Designing a nanobody against haloacid dehalogenase

A protein surface that mixes small hydrocarbon patches, exposed backbone and charged side chains poses an awkward chemical problem. Covering the hydrocarbon is favorable, but it also strips water from the polar groups next door. The site considered here, on haloacid dehalogenase from Corynebacterium, is such a surface, spread over helices, loops and a short stretch of strand.

Target sequence: MNRAFMQQSEVCRRTEAVLFDFNGTLSDDETILERSYAQALENAELAPLGPGEYAACLGKSEPEIARDILTPRHATDRYTEFLAAVGAAYAQLSWRAGCIDKQTVEFVRSLKGQGYPLGIVTGTLRQMIMPAVRDNGLEDHLDVIVTIEDVAHGKPAPDGYLQAAAVLGVEPGAVLAFEDSRAGVESARSAGMSVVGIGPNTGESSALVARFPDMRSAAASLMRVLRK

Starting nanobody: QVQLQESGGGLVQAGGSLRLSCATSTHISSFKAMAWFRQAPGKEREFVAVLYVRTGAADYANSVKNRFTISRDNAKNTVYLQMNSLKPEDTAVYYCAATSGLFVGKKPEYYDNWGQGTQVTVSS

Computed backbone of the complex, before any changes:
């Protein structure tokens, strides 16, 4: 019996609440986010994304990304308008692409049905996440959403995860977090939480209790062992 | 229907103290958060303090940190705001608010239950 299996079993038994990152975790939407920024630039008649420009923004909050894109275009005075256009494009594009698959929704629904308090901690904006959560039927299964607007310090700082735990009334050490990025893993670990990694960008396996290529795979593995 | 009622406002000299109370018609445990906001004439309603009900954790606006304390008495279904070292810029109508919604924190739009407000006036 290996250490990863023993750690996973013990963590599942201790888990009192579950917190999810959104982009790249609950929503498989990296390509859709890039297209949303590209479409917003085109609509604003600003220079299109250059090679590697969006990739250099990965891991940043949506406010940070928007600023980084507008600054070299000398268009920071259009920040509010631009970010609204990104959000509108994201809502439409993510819905058509099915970025939140039905197995992920069923996993969240199943955890709620078992009595787990559930939440989202995200570097995105309320205007971007709210349509996705509502339109995919997640709204009734969640107990809290913490966005970048709600915290003084975004990921990798622990602020959002700590706030979500405080709202849910659970000890951070009893929280299982799902994350897809190094900054998000650091955020949840700094809050004192156990972390499941989703995808290739979470950093070293020693920081994680488990790793899966996607949320669908995590749901298939964990649905039978997360019991309240 | 949930009702929130503030009390304890009034006129006080700079450097003085006041304690505001917010009585609720239901158990405090039915909310995720209770908060105080304030509004000075001609300004937007601004965040003062929040209490996360299930843990008792609190957070404050920078302008009031170390001077104001939010607290509660579960038996009386009451939340308090102890205001010390008051300044003329603290003059405002103070509102109690509560929420059980998905978004919880410092934004007024997160709160679906509001009191009528109580006036605090700090004279120099």
């Amino acid at each position: 019996m290996n250490r990863a299996f023993m750690q996973q079993s013990e963590v599942c038994r201790r888990t009192e609440a579950v917190l999810f990152d959104f982009n790249g975790t609950l929503s498989d939407d990296e390509t859709i986010l890039e297209r949303s920024y590209a479409q917003a630039l085109e609509n604003a008649e600003l220079a299109p994304l250059g090679p590697g420009e969006y990739a250099a923004c990965l891991g940043k909050s949506e406010p940070e990304i928007a600023r980084d894109i507008l600054t070299p275009r000398h268009a920071t005075d259009r920040y509010t308008e631009f970010l609204a256009a990104v959000g509108a494009a994201y809502a439409q594009l993510s819905w058509r692409a099915g970025c939140i698959d039905k197995q992920t929704v069923e996993f969240v629904r199943s955890l709620k049905g078992q009595g787990y308090p559930l939440g989202i901690v995200t570097g995105t904006l309320r205007q971007m996440i709210m349509p996705a959560v509502r339109d995919n039927g997640l709204e009734d299964h969640l107990d809290v959403i913490v966005t970048i607007e709600d915290v003084a310090h975004g990921k990798p700082a622990p602020d959002g995860y700590l706030q979500a735990a405080a709202v849910l009334g659970v000890e951070p050490g009893a929280v299982l977090a799902f994350e897809d990025s190094r900054a998000g893993v650091e955020s949840a670990r700094s809050a004192g939480m156990s972390v499941v990694g989703i995808g290739p960008n979470t950093g070293e396996s020693s920081a994680l209790v488990a790793r899966f290529p996607d949320m669908r795979s995590a749901a298939a593995s964990l649905m039978r062992v997360l019991r309240k | 229907q949930v009702q929130l009622q503030e009390s304890g406002g009034g006129l006080v000299q700079a450097g003085g103290s006041l304690r505001l109370s917010c009585a609720t018609s239901t158990h405090i445990s039915s909310f995720k958060a209770m908060a105080w906001f304030r509004q000075a004439p001609g300004k937007e309603r601004e965040f003062v303090a929040v209490l996360y009900v299930r843990t008792g954790a609190a957070d404050y606006a920078n302008s009031v940190k170390n001077r104001f304390t939010i607290s509660r008495d579960n038996a009386k279904n009451t939340v308090y705001l102890q205001m010390n070292s008051l300044k003329p810029e603290d003059t405002a109508v103070y509102y109690c608010a509560a929420t059980s919604g998905l978004f919880v924190g410092k934004k007024p739009e997160y709160y679906d239950n509001w009191g009528q407000g109580t006036q605090v006036t700090v004279s120099s």

All structures and outcomes here are computed predictions, not measurements, and real binding may differ. Residues are numbered sequentially along each chain, not by an antibody scheme. Each candidate makes a swap in the parent, meaning the best design so far.

The first candidate is F103->H, in the nanobody's CDR3 loop, where phenylalanine rests against the target's R126, M130, I145 and T147. Under this swap, predicted affinity stays about level, and the parent is kept. Histidine loses touch with T147 but adds a hydrogen bond to the I145 backbone, so the polar gain may offset the lost packing.

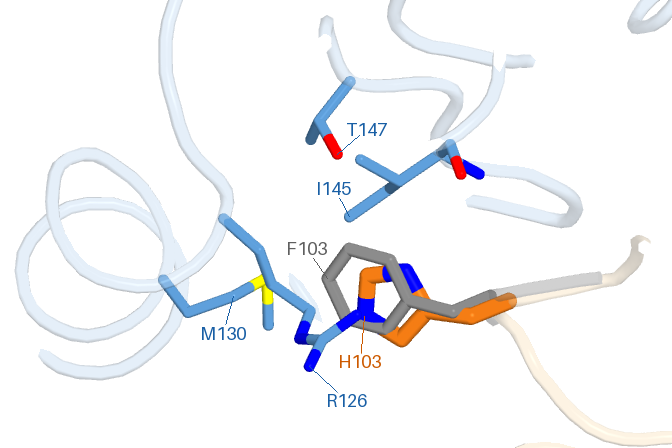
F103->H, with the old side chain in gray, the new one in orange, and target residues R126, M130, I145 and T147 in blue. Here and below, any dashes link polar atoms that lie close in one sampled model; some don't hold up in repeat predictions, and the text doesn't count them.

In CDR2, Y52->F removes the hydroxyl from a ring lying against the target helix at Q163, A166 and V167. Relative to the parent, the modelled interaction is neither stronger nor weaker, so tyrosine stays. Phenylalanine touches the same residues, suggesting that the hydroxyl contributes little.

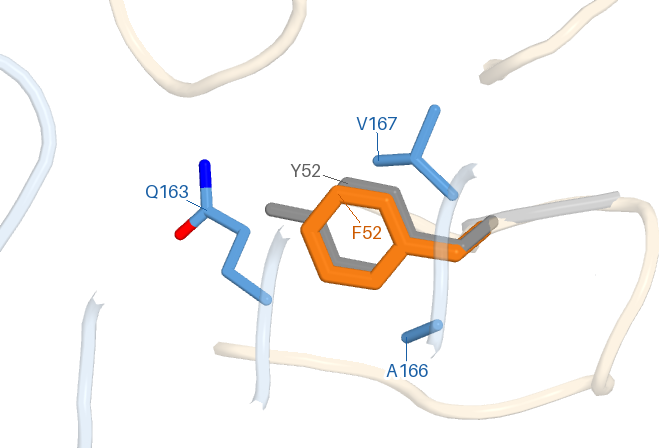
Y52->F beside target residues Q163, A166 and V167.

G101->K puts a long, charged side chain on a CDR3 glycine that only grazes the target's D143. This variant is predicted to be a far weaker binder than the parent and is dropped. The lysine finds no steady partner, and the nanobody shifts. Its K32 loses the target's D143 and V167, and its Y52 loses A166. Its R54 forms a salt bridge with D143 but also nears the target's like-charged K112. The original fit probably depends on glycine's small size or backbone freedom.

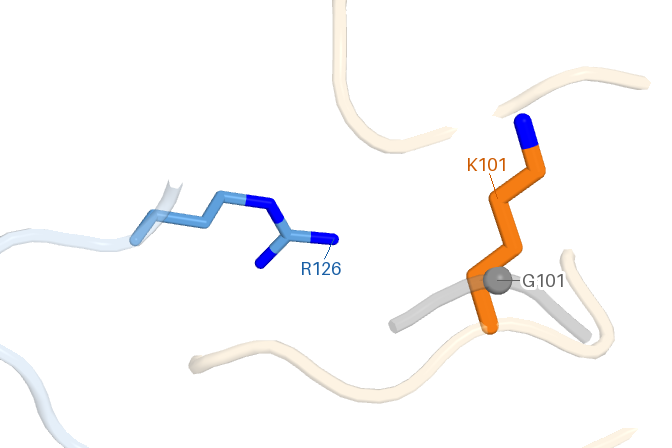
G101->K near target residue R126, with the old binder laid onto the new pose.

L102->N changes a CDR3 leucine that nestles against target residues L142, D143, V144 and I145, and hydrogen-bonds to I145 backbone to backbone. Predicted affinity falls steeply, and leucine stays. No reliable bound arrangement emerges, so the new contacts are unknown. Asparagine, shorter and polar, is probably a poor cover for this patch.

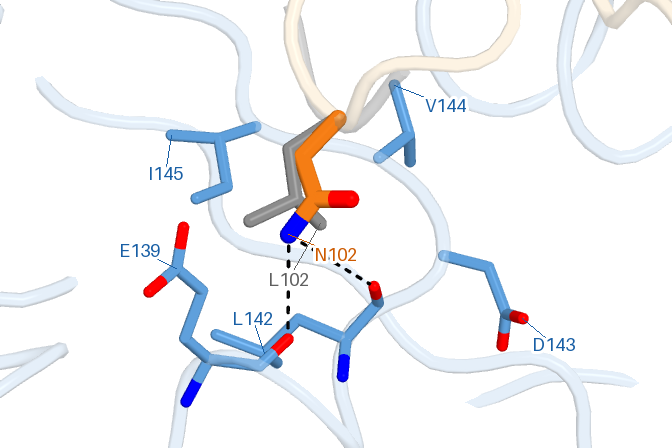
L102->N with target residues E139, L142, D143, V144 and I145.

Further along CDR3 comes V104->K. The valine touches the target's V167, while its backbone hydrogen-bonds to Q163. The swap makes the computed interaction much weaker than the parent's and is discarded. The nanobody cannot be placed with confidence, plausibly because a long, charged chain is hard to accommodate against the nonpolar V167.

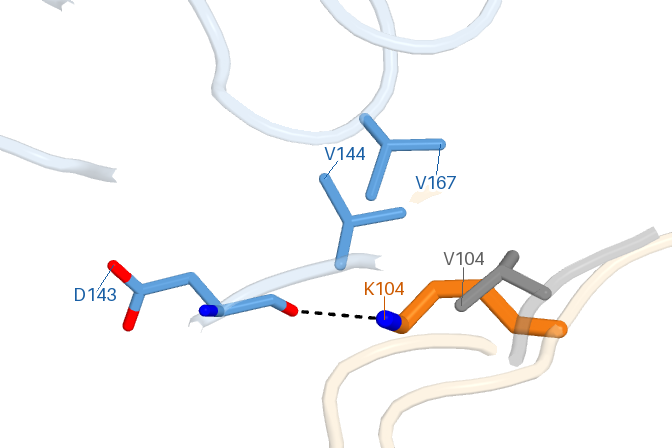
V104->K with target residues D143, V144 and V167.

Y52->V replaces the CDR2 ring that spans the target's Q163, A166 and V167. Set against the parent, this variant is expected to bind more weakly, and it is not kept. Valine reaches only V167. The nanobody's K32 also loses its contact with V167, while its R54 gains a hydrogen bond to the target's L168 backbone. Since phenylalanine is tolerated, the breadth of the ring seems to be what matters.

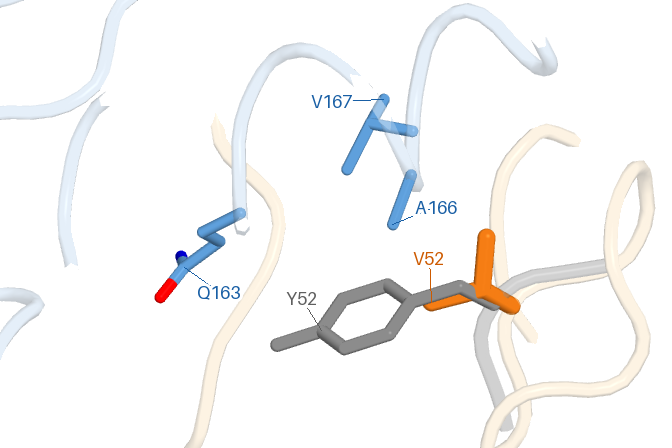
Y52->V beside target residues Q163, A166 and V167.

R54->K exchanges one positive side chain for another in CDR2, where arginine leans on the target's loop residue G169. Predicted affinity hardly moves, and the parent stands. Lysine makes the same contact, so arginine's particular head group appears unnecessary.

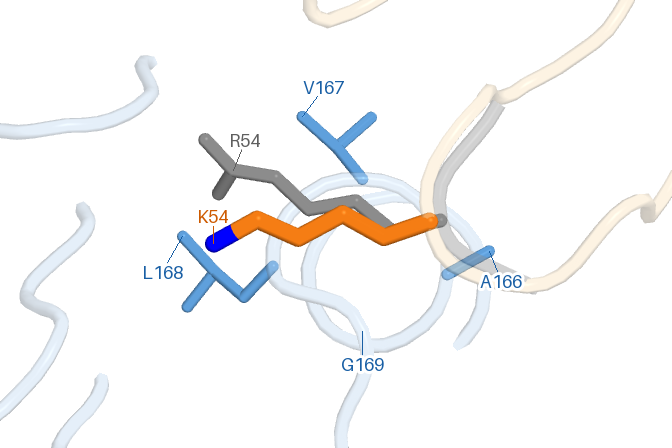
R54->K with target residues A166, V167, L168 and G169.

Y110->F takes the hydroxyl off a CDR3 tyrosine that both touches and hydrogen-bonds to the target's D150. The modelled interaction becomes far weaker than the parent's, so tyrosine is retained. Phenylalanine lies against D150 and R126 but cannot make the bond. Elsewhere, the nanobody's K32 loses V167 and its R54 bonds to the L168 backbone. The likely cost is covering a carboxylate without giving it a polar partner.

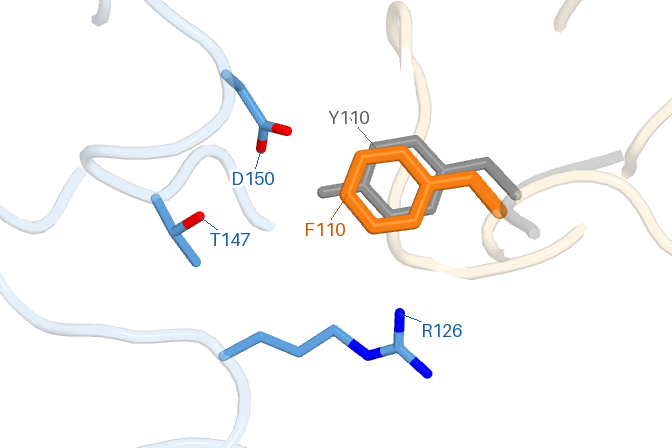
Y110->F with target residues R126, T147 and D150.

V104->A trims the CDR3 valine that touches the target's V167 and bonds through its backbone to Q163. The variant is predicted to bind about as well as the parent, which remains in place. Alanine keeps the backbone bond but gives up V167, and the nanobody's F103 slips off T147. The valine's packing thus looks dispensable, suggesting that lysine's trouble here is its length or charge.

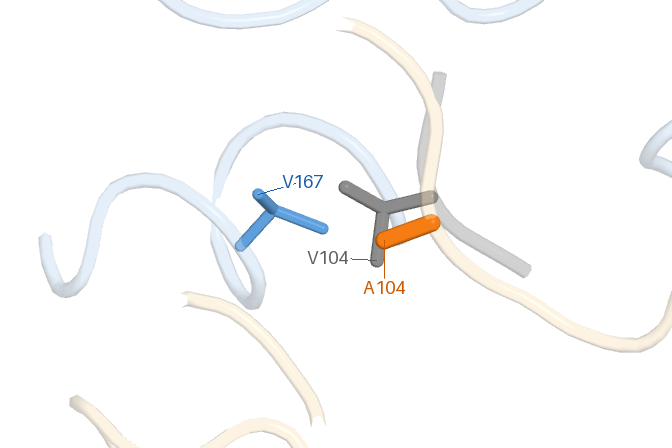
V104->A beside target residue V167.

K107->F puts an aromatic ring in place of a CDR3 lysine that lies against the target's E149. Under this swap, predicted affinity moves upward, and the candidate becomes the parent. Phenylalanine still touches E149, while the nanobody's Y110 gains a hydrogen bond to the target's R126 and its F103 loses T147. Despite the opposite charges, lysine shows no salt bridge with E149. A ring may cover the glutamate's hydrocarbon stem better, or help position Y110.

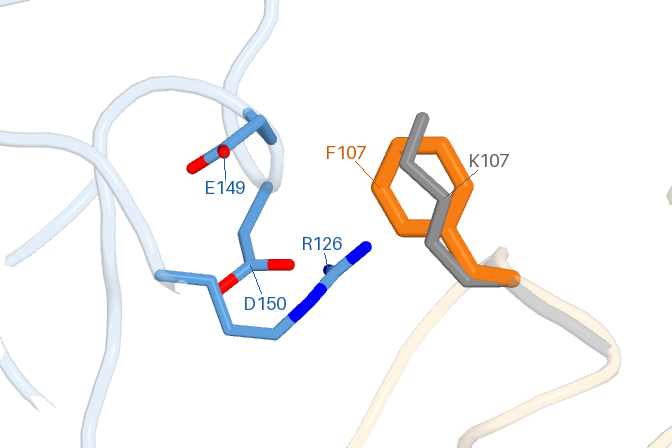
K107->F with target residues R126, E149 and D150.

T55->S removes a methyl group in CDR2. The threonine hydrogen-bonds to the backbone of the target's A166 and touches both A166 and G169. Relative to the parent, the computed interaction is stronger, so S55 is carried forward with F107. Serine keeps the bond and the A166 contact but leaves G169. The contacts alone do not explain the gain, though the hydroxyl may settle more easily without the methyl.

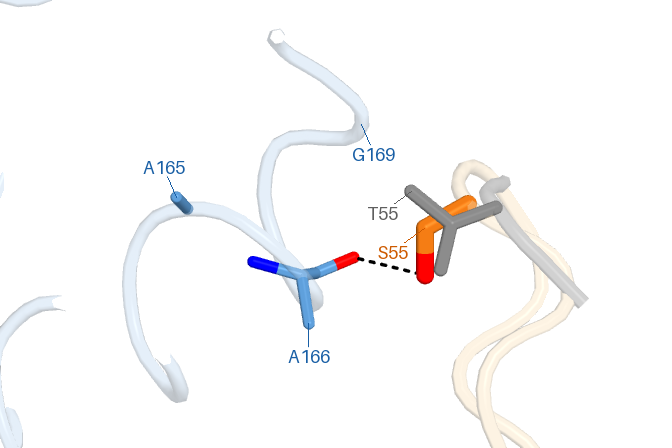
T55->S with target residues A165, A166 and G169.

Y52->F now returns in this new parent, whose tyrosine still covers the target's Q163, A166 and V167. The variant is predicted to be a roughly equivalent binder and is not adopted. The ring's contacts are unchanged, again pointing to a dispensable hydroxyl.

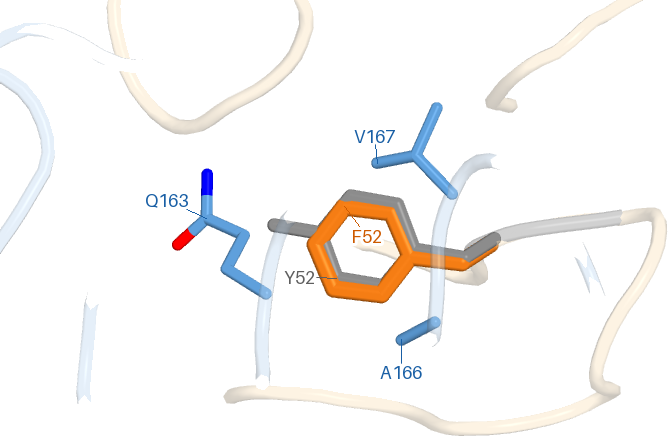
Y52->F in the updated parent, beside target residues Q163, A166 and V167.

S55->V replaces the CDR2 serine that touches the target's A166 and bonds to its backbone. Expected affinity moves downward, and serine stays. Valine touches A166 and G169, as the similarly shaped threonine does, but makes no hydrogen bond. Together, the variants suggest that this position suits a hydroxyl with little bulk around it.

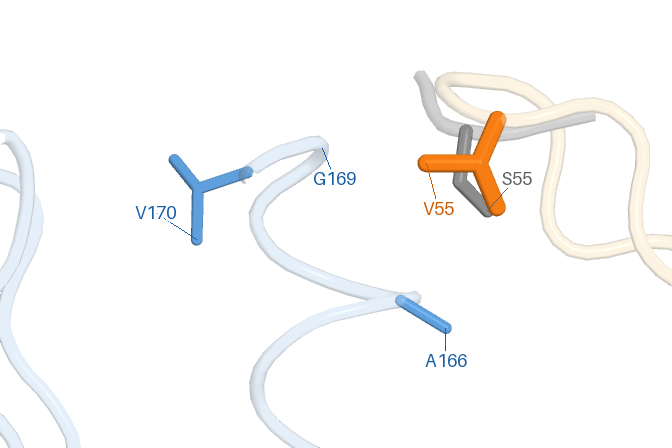
S55->V with target residues A166, G169 and V170.

A57->P alters a CDR2 alanine that just brushes the target's A166. The swap makes the predicted interaction weaker than the parent's and is left behind. Proline brushes A166 just as lightly, so the contacts offer no explanation. Its constrained backbone may disturb the loop.

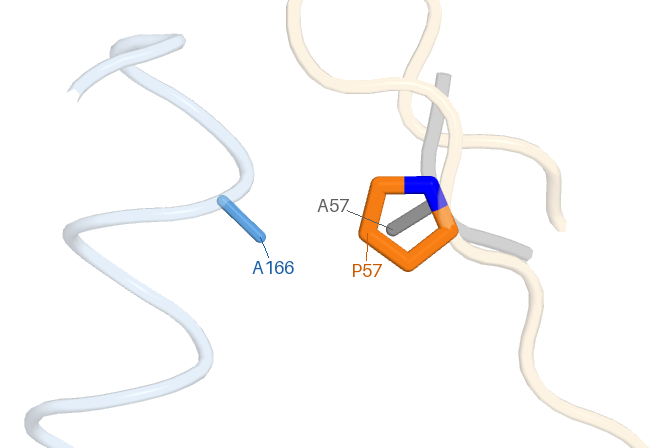
A57->P beside target residue A166.

L102->Q revisits the CDR3 leucine, which in this parent sits against the target's L142, D143 and I145 and pairs with the I145 backbone. Set against the parent, the variant is a weaker binder in the prediction, and leucine is kept. Glutamine preserves the packing and backbone bond at I145 and adds a hydrogen bond to the target's E139 backbone, but it loses L142 and D143. As with asparagine, an amide seems unable to replace leucine's nonpolar bulk.

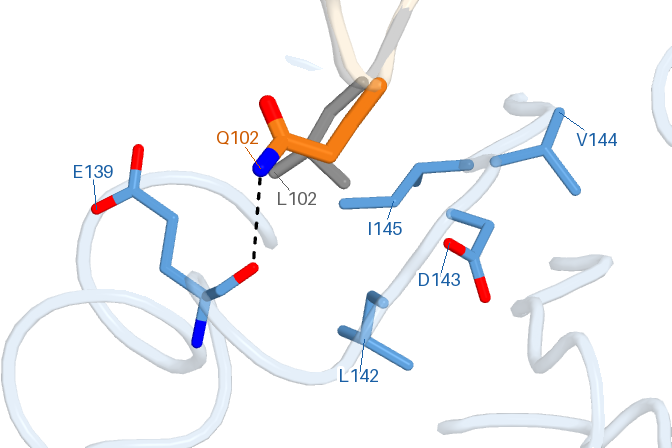
L102->Q with target residues E139, L142, D143, V144 and I145.

The best design overall is T55->S/K107->F, predicted to bind far better than the starting nanobody. Its confidently modelled interface also includes a salt bridge from the nanobody's E109 to the target's R126.

Final sequence: QVQLQESGGGLVQAGGSLRLSCATSTHISSFKAMAWFRQAPGKEREFVAVLYVRSGAADYANSVKNRFTISRDNAKNTVYLQMNSLKPEDTAVYYCAATSGLFVGKFPEYYDNWGQGTQVTVSS

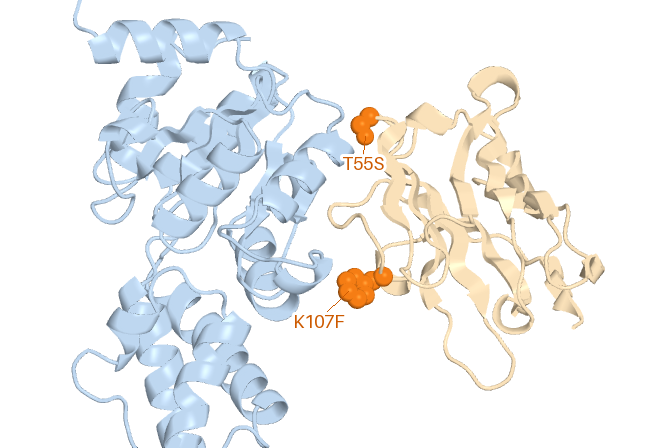
The whole final complex, with the target in pale blue, the nanobody in pale orange, and the side chains changed by T55->S/K107->F as orange spheres.

For this target, the predictions favor a CDR3 with nonpolar leucine at 102, paired with the target strand at I145, and tyrosine at 110, offering its hydroxyl to the target's D150 and R126. They prefer phenylalanine to lysine at 107, even beside an acidic residue. In CDR2, they favor an aromatic ring at 52 across the target helix and a small hydroxyl side chain at 55 for the A166 backbone. There is some latitude elsewhere in the binder: histidine serves at 103, alanine at 104 and lysine at 54.

The predictions disfavor lysine at binder positions 101 and 104, polar amides at 102, proline at 57 and shrinking the ring at 52 to valine. They also argue against removing the hydroxyls at 55 and 110, where the binder covers a polar group on the target and supplies a hydrogen bond in return.